The target is a pentapeptide repeat protein from Pirellulaceae, with eight copies of the repeat.

Target sequence: MHSSITMQNSADNMDVVAQDQTFTDCIAEGSHFEGATLTRVTFTRCDLYWASFFMALLADVTFDQCDLRGSDFKDATMRYCRFLNCDIGTDAIGGQTEFGDNDLSTVQFINCRGR

Starting minibinder: SVATAVAQGVAGIIYAFIKATNLSDDQKERIKKAIKAFQQSYLDVIEAPEEDDEKLIELYDELVETVRDIANQ

Predicted complex (target, then binder):
């Protein structure tokens, strides 16, 4: 069980519980955040292409200027999350950011491609 | 803190759930719903003006029992 996030391609961050952290200019394509609990975490200018947040708990998480094409947020619990200036559209191979049936009522999307 | 310890326990449950190879589709869906309901309740408690540690423990214990019961069906 980890209390800190590893920002690298395909990193295994499953079962991480982390709070009050900021990551800037990181490359973490395909990183695994399934089931992670992230509170007040900010990702700025991070490459999270095809990253997975399946079943994660995301509270007050901000993605700012991130590449999130193909990333998976299905079944995540999201409260007061913000996506600012992010790419959440479709990539060249048809992958798109997925939110499934999530309750997005407290989630903001500002200046995002694909929203 | 109790909130952190509970979150760590639940993250472990989710990890085991994702790695499980012996659950039916119905069991998976029911466990997933139980975890999501827990996550909503967890946030309600930790966002309240006074953190109720006893409630967090109750929610966690209930989740553990629910997941165990579903997995054994």
């Amino acid at each position: 069980m980890h209390s800190s996030i590893t920002m690298q391609n395909s990193a295994d961050n499953m079962d991480v519980v982390a709070q009050d952290q900021t990551f800037t200019d990181c490359i973490a394509e395909g990183s695994h955040f399934e089931g992670a609990t992230l509170t007040r975490v900010t990702f700025t200018r991070c490459d999270l292409y095809w990253a997975s947040f399946f079943m994660a708990l995301l509270a007050d998480v901000t993605f700012d200027q991130c590449d999130l094409r193909g990333s998976d947020f299905k079944d995540a619990t999201m409260r007061y999350c913000r996506f600012l200036n992010c790419d959440i559209g479709t990539d060249a191979i048809g992958g798109q950011t997925e939110f499934g049936d999530n309750d997005l009522s407290t989630v903001q999307f500002i200046n995002c491609r694909g929203r | 803190s109790v909130a952190t310890a509970v979150a760590q326990g639940v993250a472990g449950i989710i990890y085991a759930f994702i790695k499980a190879t012996n659950l039916s589709d119905d069991q998976k869906e029911r466990i997933k719903k139980a975890i999501k309901a827990f996550q909503q309740s967890y946030l309600d408690v930790i966002e309240a003006p006074e953190e109720d540690d006893e409630k967090l423990i109750e929610l966690y214990d209930e989740l553990v029992e629910t997941v165990r019961d579903i997995a054994n069906q």

All structures and outcomes here are computed rather than measured, so every statement about binding is a prediction from a modeled interface.

Round 1 makes the changes A7E and Q40E, and the predicted effect on binding is favorable. On the binder's second helix, Gln40 hydrogen-bonds to the target's Arg79, and Glu40 turns this into a salt bridge. On the first helix, Glu7 rests against the target's Val17 and Thr37 just as alanine does. The new charge pair is a plausible source of the gain, though the two changes are not tested separately. This variant becomes the baseline.

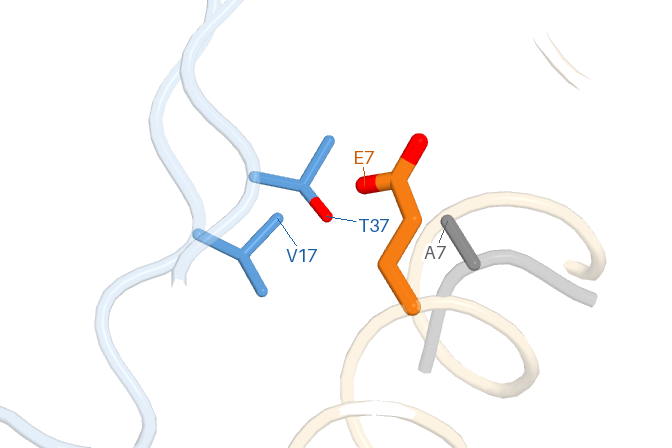
A7E beside the target's Val17 and Thr37, with the old side chain in gray, the new one in orange and target residues in blue. These views use one predicted model apiece and draw its polar contacts as dashes; some don't hold up in repeat predictions, and the text doesn't count them.

Round 2 combines E7A with A11H, and predicted recognition of the target improves over the baseline. Position 7 returns to alanine with the same contacts. Nearby, Ala11 only grazes the target, whereas His11 lies against the target's Val16 and Gly35 and hydrogen-bonds to the backbone of Glu34. Histidine offers both a flat ring and polar nitrogens, which probably suits these loops with their exposed backbone. Both changes are carried forward.

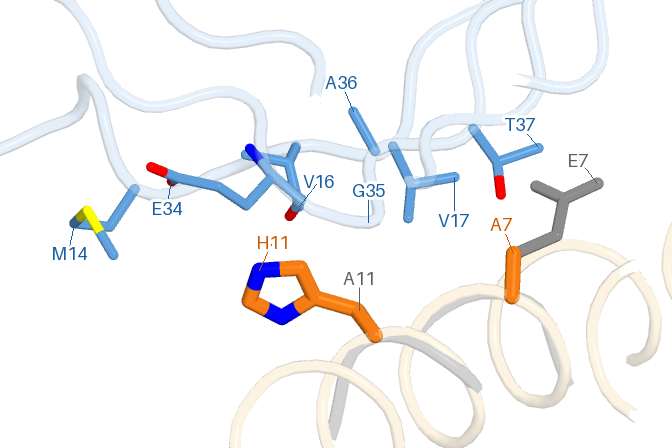
A11H and E7A with the target's Val16, Val17, Glu34, Gly35 and Thr37.

With H11R and L43Q, in round 3, the binder is predicted to grip the target far worse. The model finds no reliable pose, so only the old contacts can guide us. Arginine replaces the compact His11 ring with a long, charged chain. Glutamine puts a polar amide where Leu43, on the second helix, sits against the target's Leu57, Ala59 and Arg79. Either could be responsible, and the baseline stands.

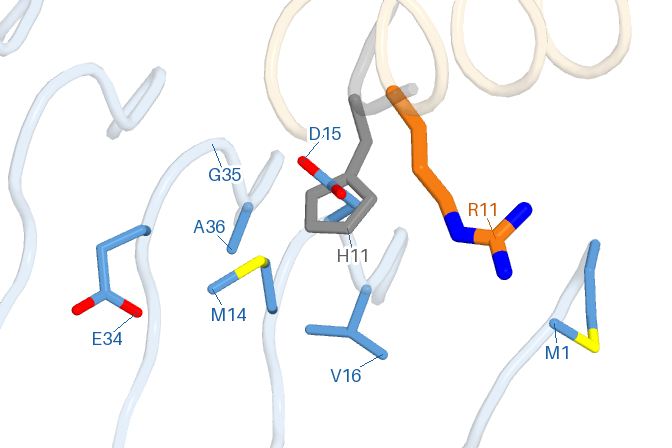
H11R with the target's Met14, Asp15, Val16, Glu34 and Gly35.

Round 4 introduces K32A and Q39T, and modeling suggests that the binder loses much of its affinity. Again no dependable pose emerges. In the baseline, the binder's Lys32 lies along the target's Met55 and forms a salt bridge with Asp75. The binder's Gln39 touches Leu57 and hydrogen-bonds to both Thr77 and the Met55 backbone. Alanine has no charge and threonine is probably too short to span those partners, so both changes are dropped.

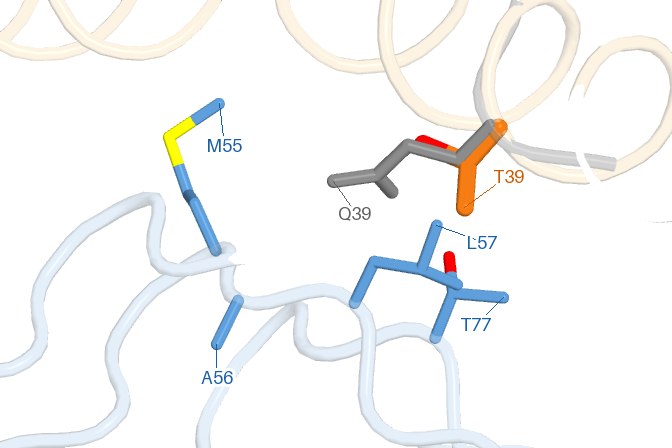
Q39T, laid onto the earlier design's pose, with the target's Met55, Ala56, Leu57 and Thr77.

With H11N and E40Q in place, in round 5, the binder appears to match the baseline in predicted affinity. Asn11 keeps the contact with the target's Val16 and hydrogen-bonds to the backbones of Glu34 and Gly35, so a small amide seems able to stand in for the ring. Gln40 gives up the salt bridge to the target's Arg79. Either that bridge is worth little here or asparagine offsets its loss. The baseline is unchanged.

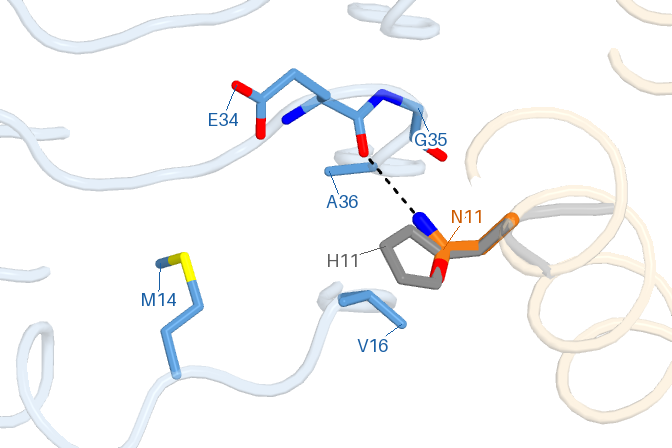
H11N with the target's Val16, Glu34 and Gly35.

Round 6 pairs I14W with E47R, which weakens predicted affinity. The binder's Glu47 sits near the like-charged Asp60 of the target, and Arg47 replaces that repulsion with a salt bridge while also touching Tyr80. Trp14 keeps isoleucine's contacts with the target's Gly35 and Met55 and adds Glu34. However, the binder's Ile18 loses Glu34 and Phe54, and its Leu43 loses Leu57. The bulky indole may displace its neighbors, illustrating how local gains can cost packing elsewhere. Neither change is kept.

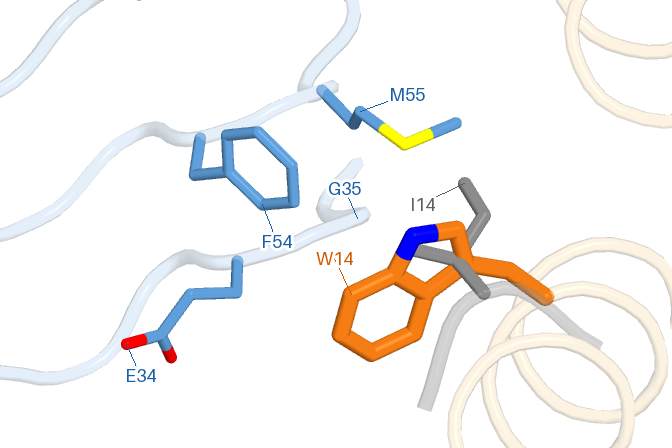
I14W with the target's Glu34, Gly35, Phe54 and Met55.

Round 7 tests K32N and Q39I, and the prediction is strongly unfavorable. The model cannot place the binder with confidence. Asparagine is shorter than Lys32 and cannot form its salt bridge with the target's Asp75. Isoleucine might pack against the target's Leu57, but its side chain cannot supply the hydrogen bonds of Gln39. As the same two positions again change together, their shares of the loss remain unknown. The baseline holds.

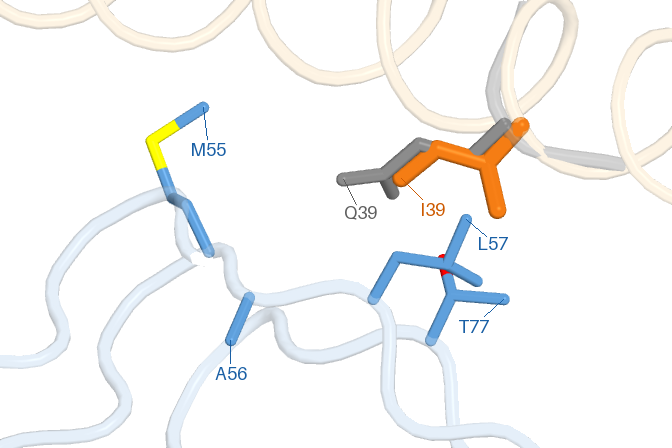
Q39I, laid onto the earlier design's pose, with the target's Met55, Ala56, Leu57 and Thr77.

In the K32Q and K36R variant of round 8, predicted recognition is poorer than in the baseline. Gln32 still lies against the target's Met55, but meets Asp75 with a hydrogen bond instead of a salt bridge. One helical turn along, Lys36 makes only glancing contact, while Arg36 hydrogen-bonds to the target's Thr77 and Asp75 backbone. The added bonds apparently do not make up for the missing charge at position 32, and the variant is set aside.

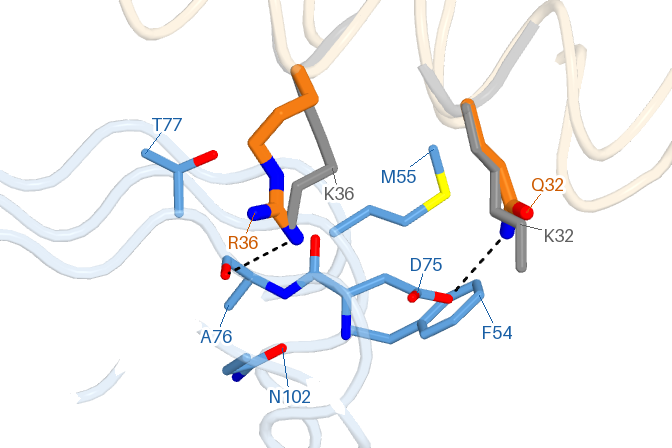
K32Q and K36R with the target's Met55, Asp75, Ala76 and Thr77.

With L43F and E47M, in round 9, the binder is expected to grip the target about as well as before. Phe43 keeps the contacts with the target's Ala59 and Arg79 and trades Leu57 for Tyr80, suggesting room for another large hydrophobic residue. Met47 removes the negative charge near the target's Asp60 but makes almost no contact of its own. With no net gain, the baseline remains.

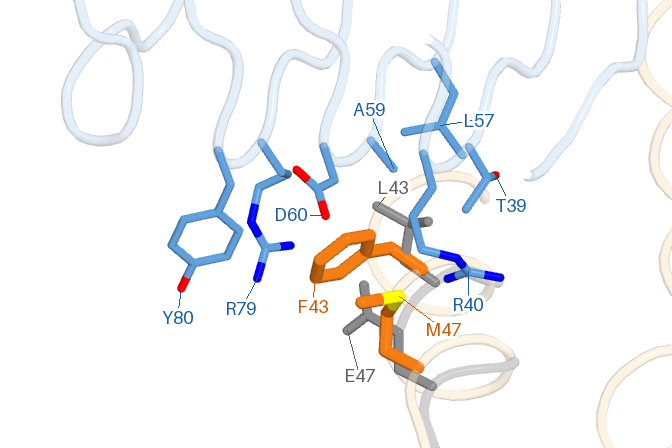
L43F and E47M with the target's Arg40, Leu57, Ala59, Asp60, Arg79 and Tyr80.

Round 10 brings A7T and Q39W, and modeling suggests a large loss of affinity. Trp39 still covers the target's Leu57 and Thr77, but both of glutamine's hydrogen bonds disappear. Thr7 keeps the target's Thr37 and loses Val17, while the binder's His11 shifts from Val16 and Glu34 toward Asp15. Both helices are thus affected, and bulk at position 39 seems a poor substitute for well-placed polar atoms. The changes are discarded.

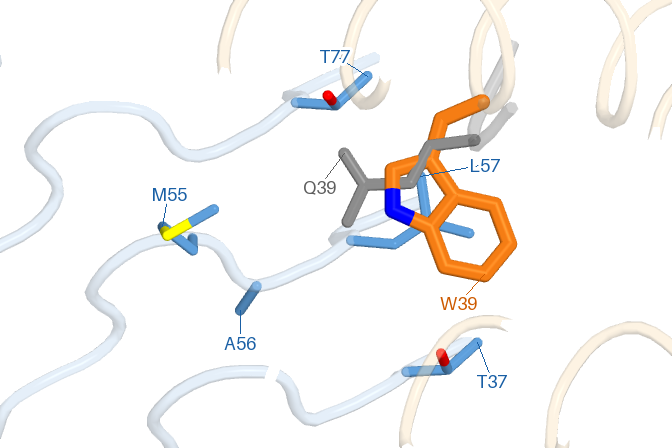
Q39W with the target's Thr37, Met55, Leu57 and Thr77.

With F17S and K32I in place, in round 11, the binder is predicted to fall far short of the baseline. Both positions border the target's Met55, one from each helix. Phe17 packs against it, whereas the small, polar Ser17 makes no lasting contact. Ile32 still touches Met55 and Asp75 but offers the aspartate no positive charge. Losing hydrophobic cover and a salt bridge together probably explains the result, and neither change is retained.

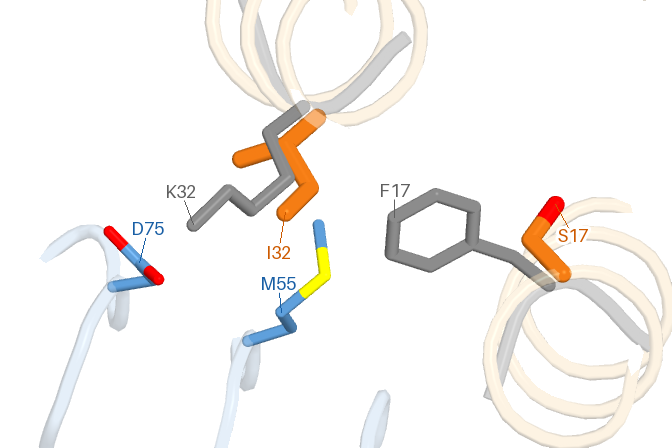
K32I and F17S with the target's Met55 and Asp75.

Round 12 makes I35V and E40F, which greatly weakens predicted affinity. Val35 is one carbon smaller than isoleucine but still reaches the target's Met55. Phe40 abandons the salt bridge with Arg79 and leans on the target's Thr77. On the other helix, Ala7 loses the target's Thr37 and His11 moves from Val16 and Glu34 to Met14. Since round 5 tolerates losing the same bridge, a wider shift of the binder is the likelier explanation. The baseline stays.

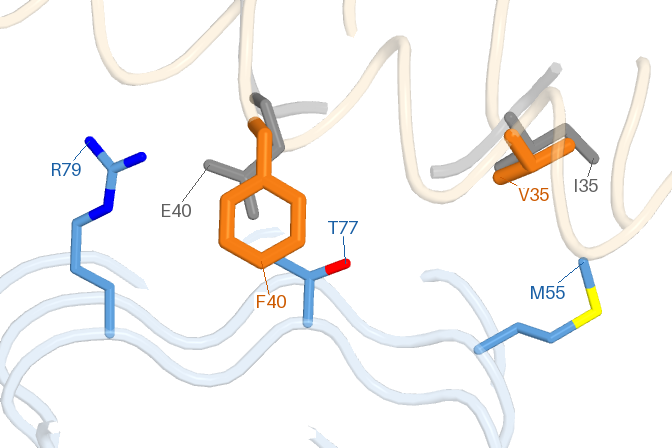
E40F and I35V with the target's Met55, Thr77 and Arg79.

Round 13 tests Y15Q and A48Q, and the prediction is favorable. In the baseline, Tyr15 on the first helix has no steady partner. Gln15 hydrogen-bonds to the backbone of the target's Glu34, the residue that the binder's His11 also engages. Position 48 lies in a binder loop and has no lasting target contact before or after. The new hydrogen bond is therefore the more visible explanation, although neither change is isolated. Both enter the baseline.

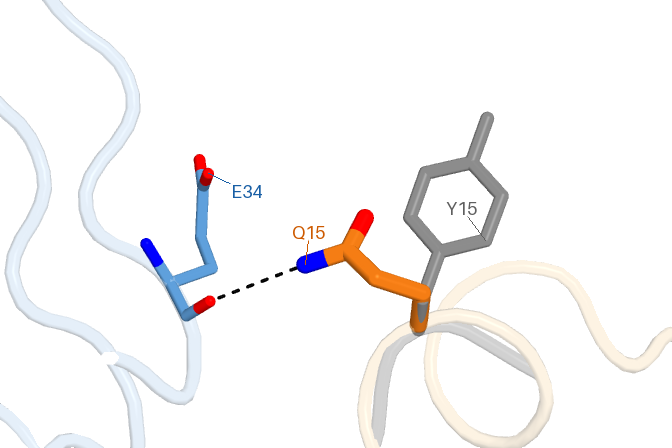
Y15Q with the target's Glu34.

In the E40D and D44E variant of round 14, predicted recognition is about equal to that of the baseline. Both binder positions start with salt bridges to the target's Arg79. The shorter Asp40 keeps its bridge, while the longer Glu44 loses steady contact, and the binder's Leu43 slips off Leu57. The arginine seems not to need both acidic partners, but nothing is gained and the baseline is kept.

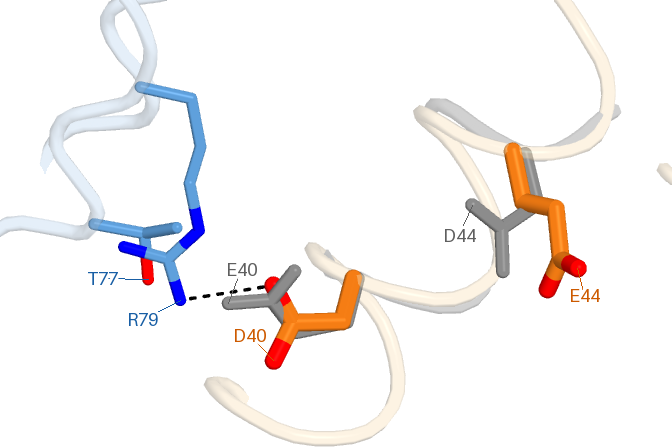
E40D and D44E with the target's Thr77 and Arg79.

With Q39M and D44E, in round 15, the binder is predicted to grip the target worse. Methionine is close to glutamine in size and preserves the packing on the target's Leu57 and Thr77, but loses both hydrogen bonds. The binder's Tyr42 and Leu43 also lose Thr37 and Ala59, respectively. Glu44 again lacks a steady partner, but it is tolerated in round 14, so the missing amide at position 39 is the likelier cause. The variant is dropped.

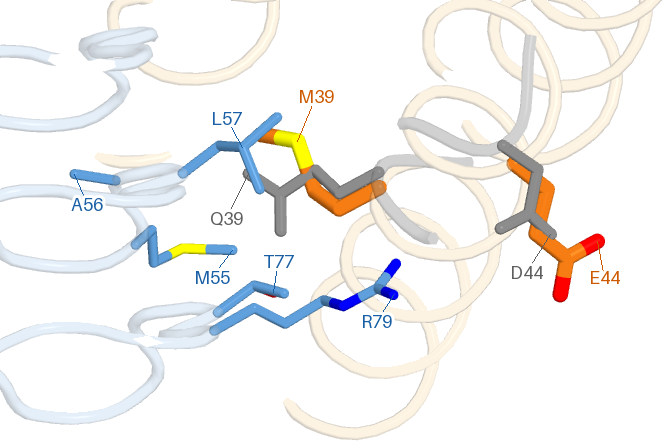
Q39M and D44E with the target's Met55, Leu57, Thr77 and Arg79.

Round 16 combines I14Y and K32N, and modeling suggests a steep drop in affinity. Tyr14 spreads onto the target's Glu34 and Phe54, while its binder neighbors give way: Gln15 loses its hydrogen bond, Phe17 loses Met55 and Ile18 loses Glu34. This resembles the apparent crowding by tryptophan in round 6. Meanwhile, Asn32 reduces the salt bridge with the target's Asp75 to a hydrogen bond. The baseline stands.

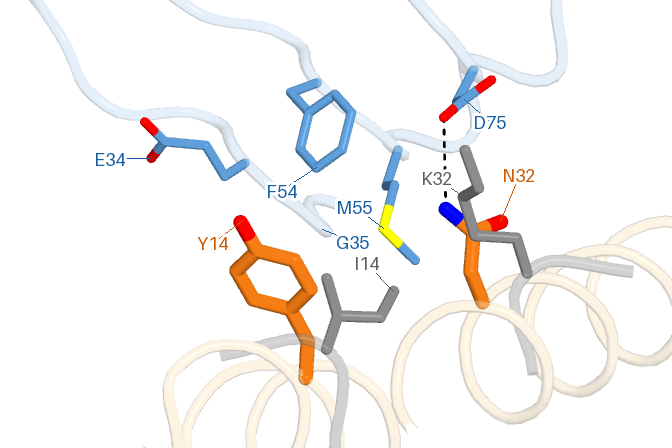
I14Y and K32N with the target's Glu34, Gly35, Phe54, Met55 and Asp75.

With T4N and E40D in place, in round 17, the binder appears to match the baseline in predicted affinity. Near the start of the first helix, Asn4 settles against the target's Val17, which threonine only brushes. Asp40 again preserves the salt bridge with the target's Arg79, suggesting that either acid serves here. The extra contact brings no clear benefit, and the changes are not adopted.

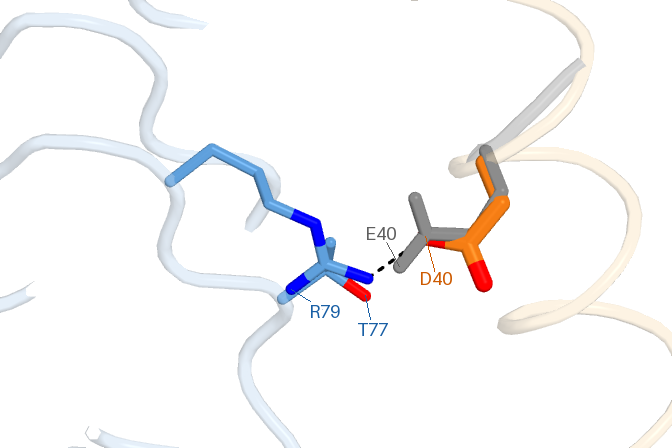
E40D with the target's Thr77 and Arg79.

Round 18 makes A7G and L43N, which sharply weakens predicted affinity. No trustworthy pose is found. Glycine removes the methyl group that meets the target's Val17 and Thr37, and it also tends to destabilize helices. Asparagine places a short, polar side chain where Leu43 covers the target's Leu57 and Ala59. This echoes the glutamine of round 3, though each comes with a second change. Both changes are discarded.

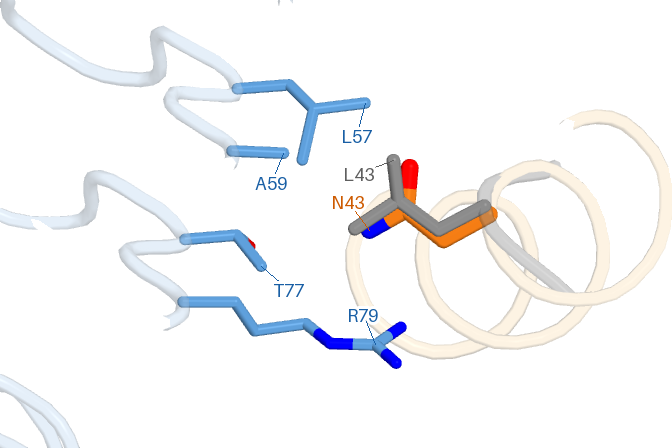
L43N, laid onto the earlier design's pose, with the target's Leu57, Ala59, Thr77 and Arg79.

The best design overall is the baseline from round 13, which differs from the start by A11H, Y15Q, Q40E and A48Q. Its interface is modeled with confidence, and it is predicted to bind far better than the starting design.

Final sequence: SVATAVAQGVHGIIQAFIKATNLSDDQKERIKKAIKAFQESYLDVIEQPEEDDEKLIELYDELVETVRDIANQ

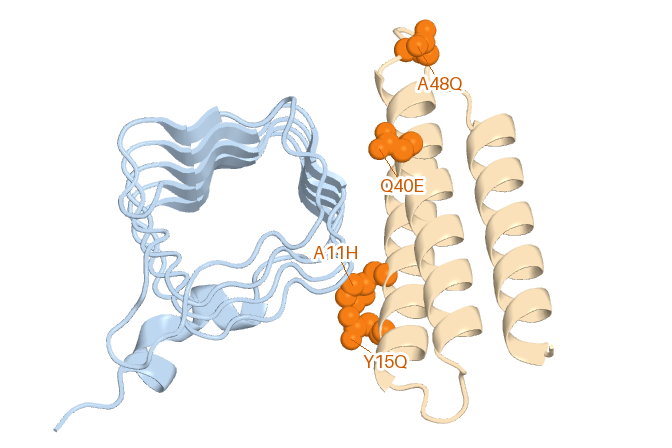
The final complex, with the target in pale blue, the binder in pale orange and the side chains that differ from the start as orange spheres.

The predictions favor a binder that combines hydrophobic cover with precisely placed polar groups, although paired changes make each position's role an inference. Around the target's Met55, they favor Ile14, Phe17 and Ile35, with Ile18 against the neighboring Phe54. Lys32 adds both packing on Met55 and a positive charge for Asp75, and Gln39 links Thr77 to the Met55 backbone. Every variant that replaces either residue fares worse. Position 43 suits a large hydrophobic side chain, leucine or phenylalanine, beside the target's Ala59 and Arg79.

Toward the target's Glu34 loop, the predictions favor backbone hydrogen bonds from histidine or asparagine at position 11 and glutamine at position 15, with alanine sufficient at position 7. Acidic residues at positions 40, 44 and 47 complement the target's Arg79, though no single bridge appears indispensable. The predictions argue against large aromatics at position 14, polar amides at position 43, loss of the charge at position 32 or the amide at position 39, and any new contact that comes at the cost of neighboring ones.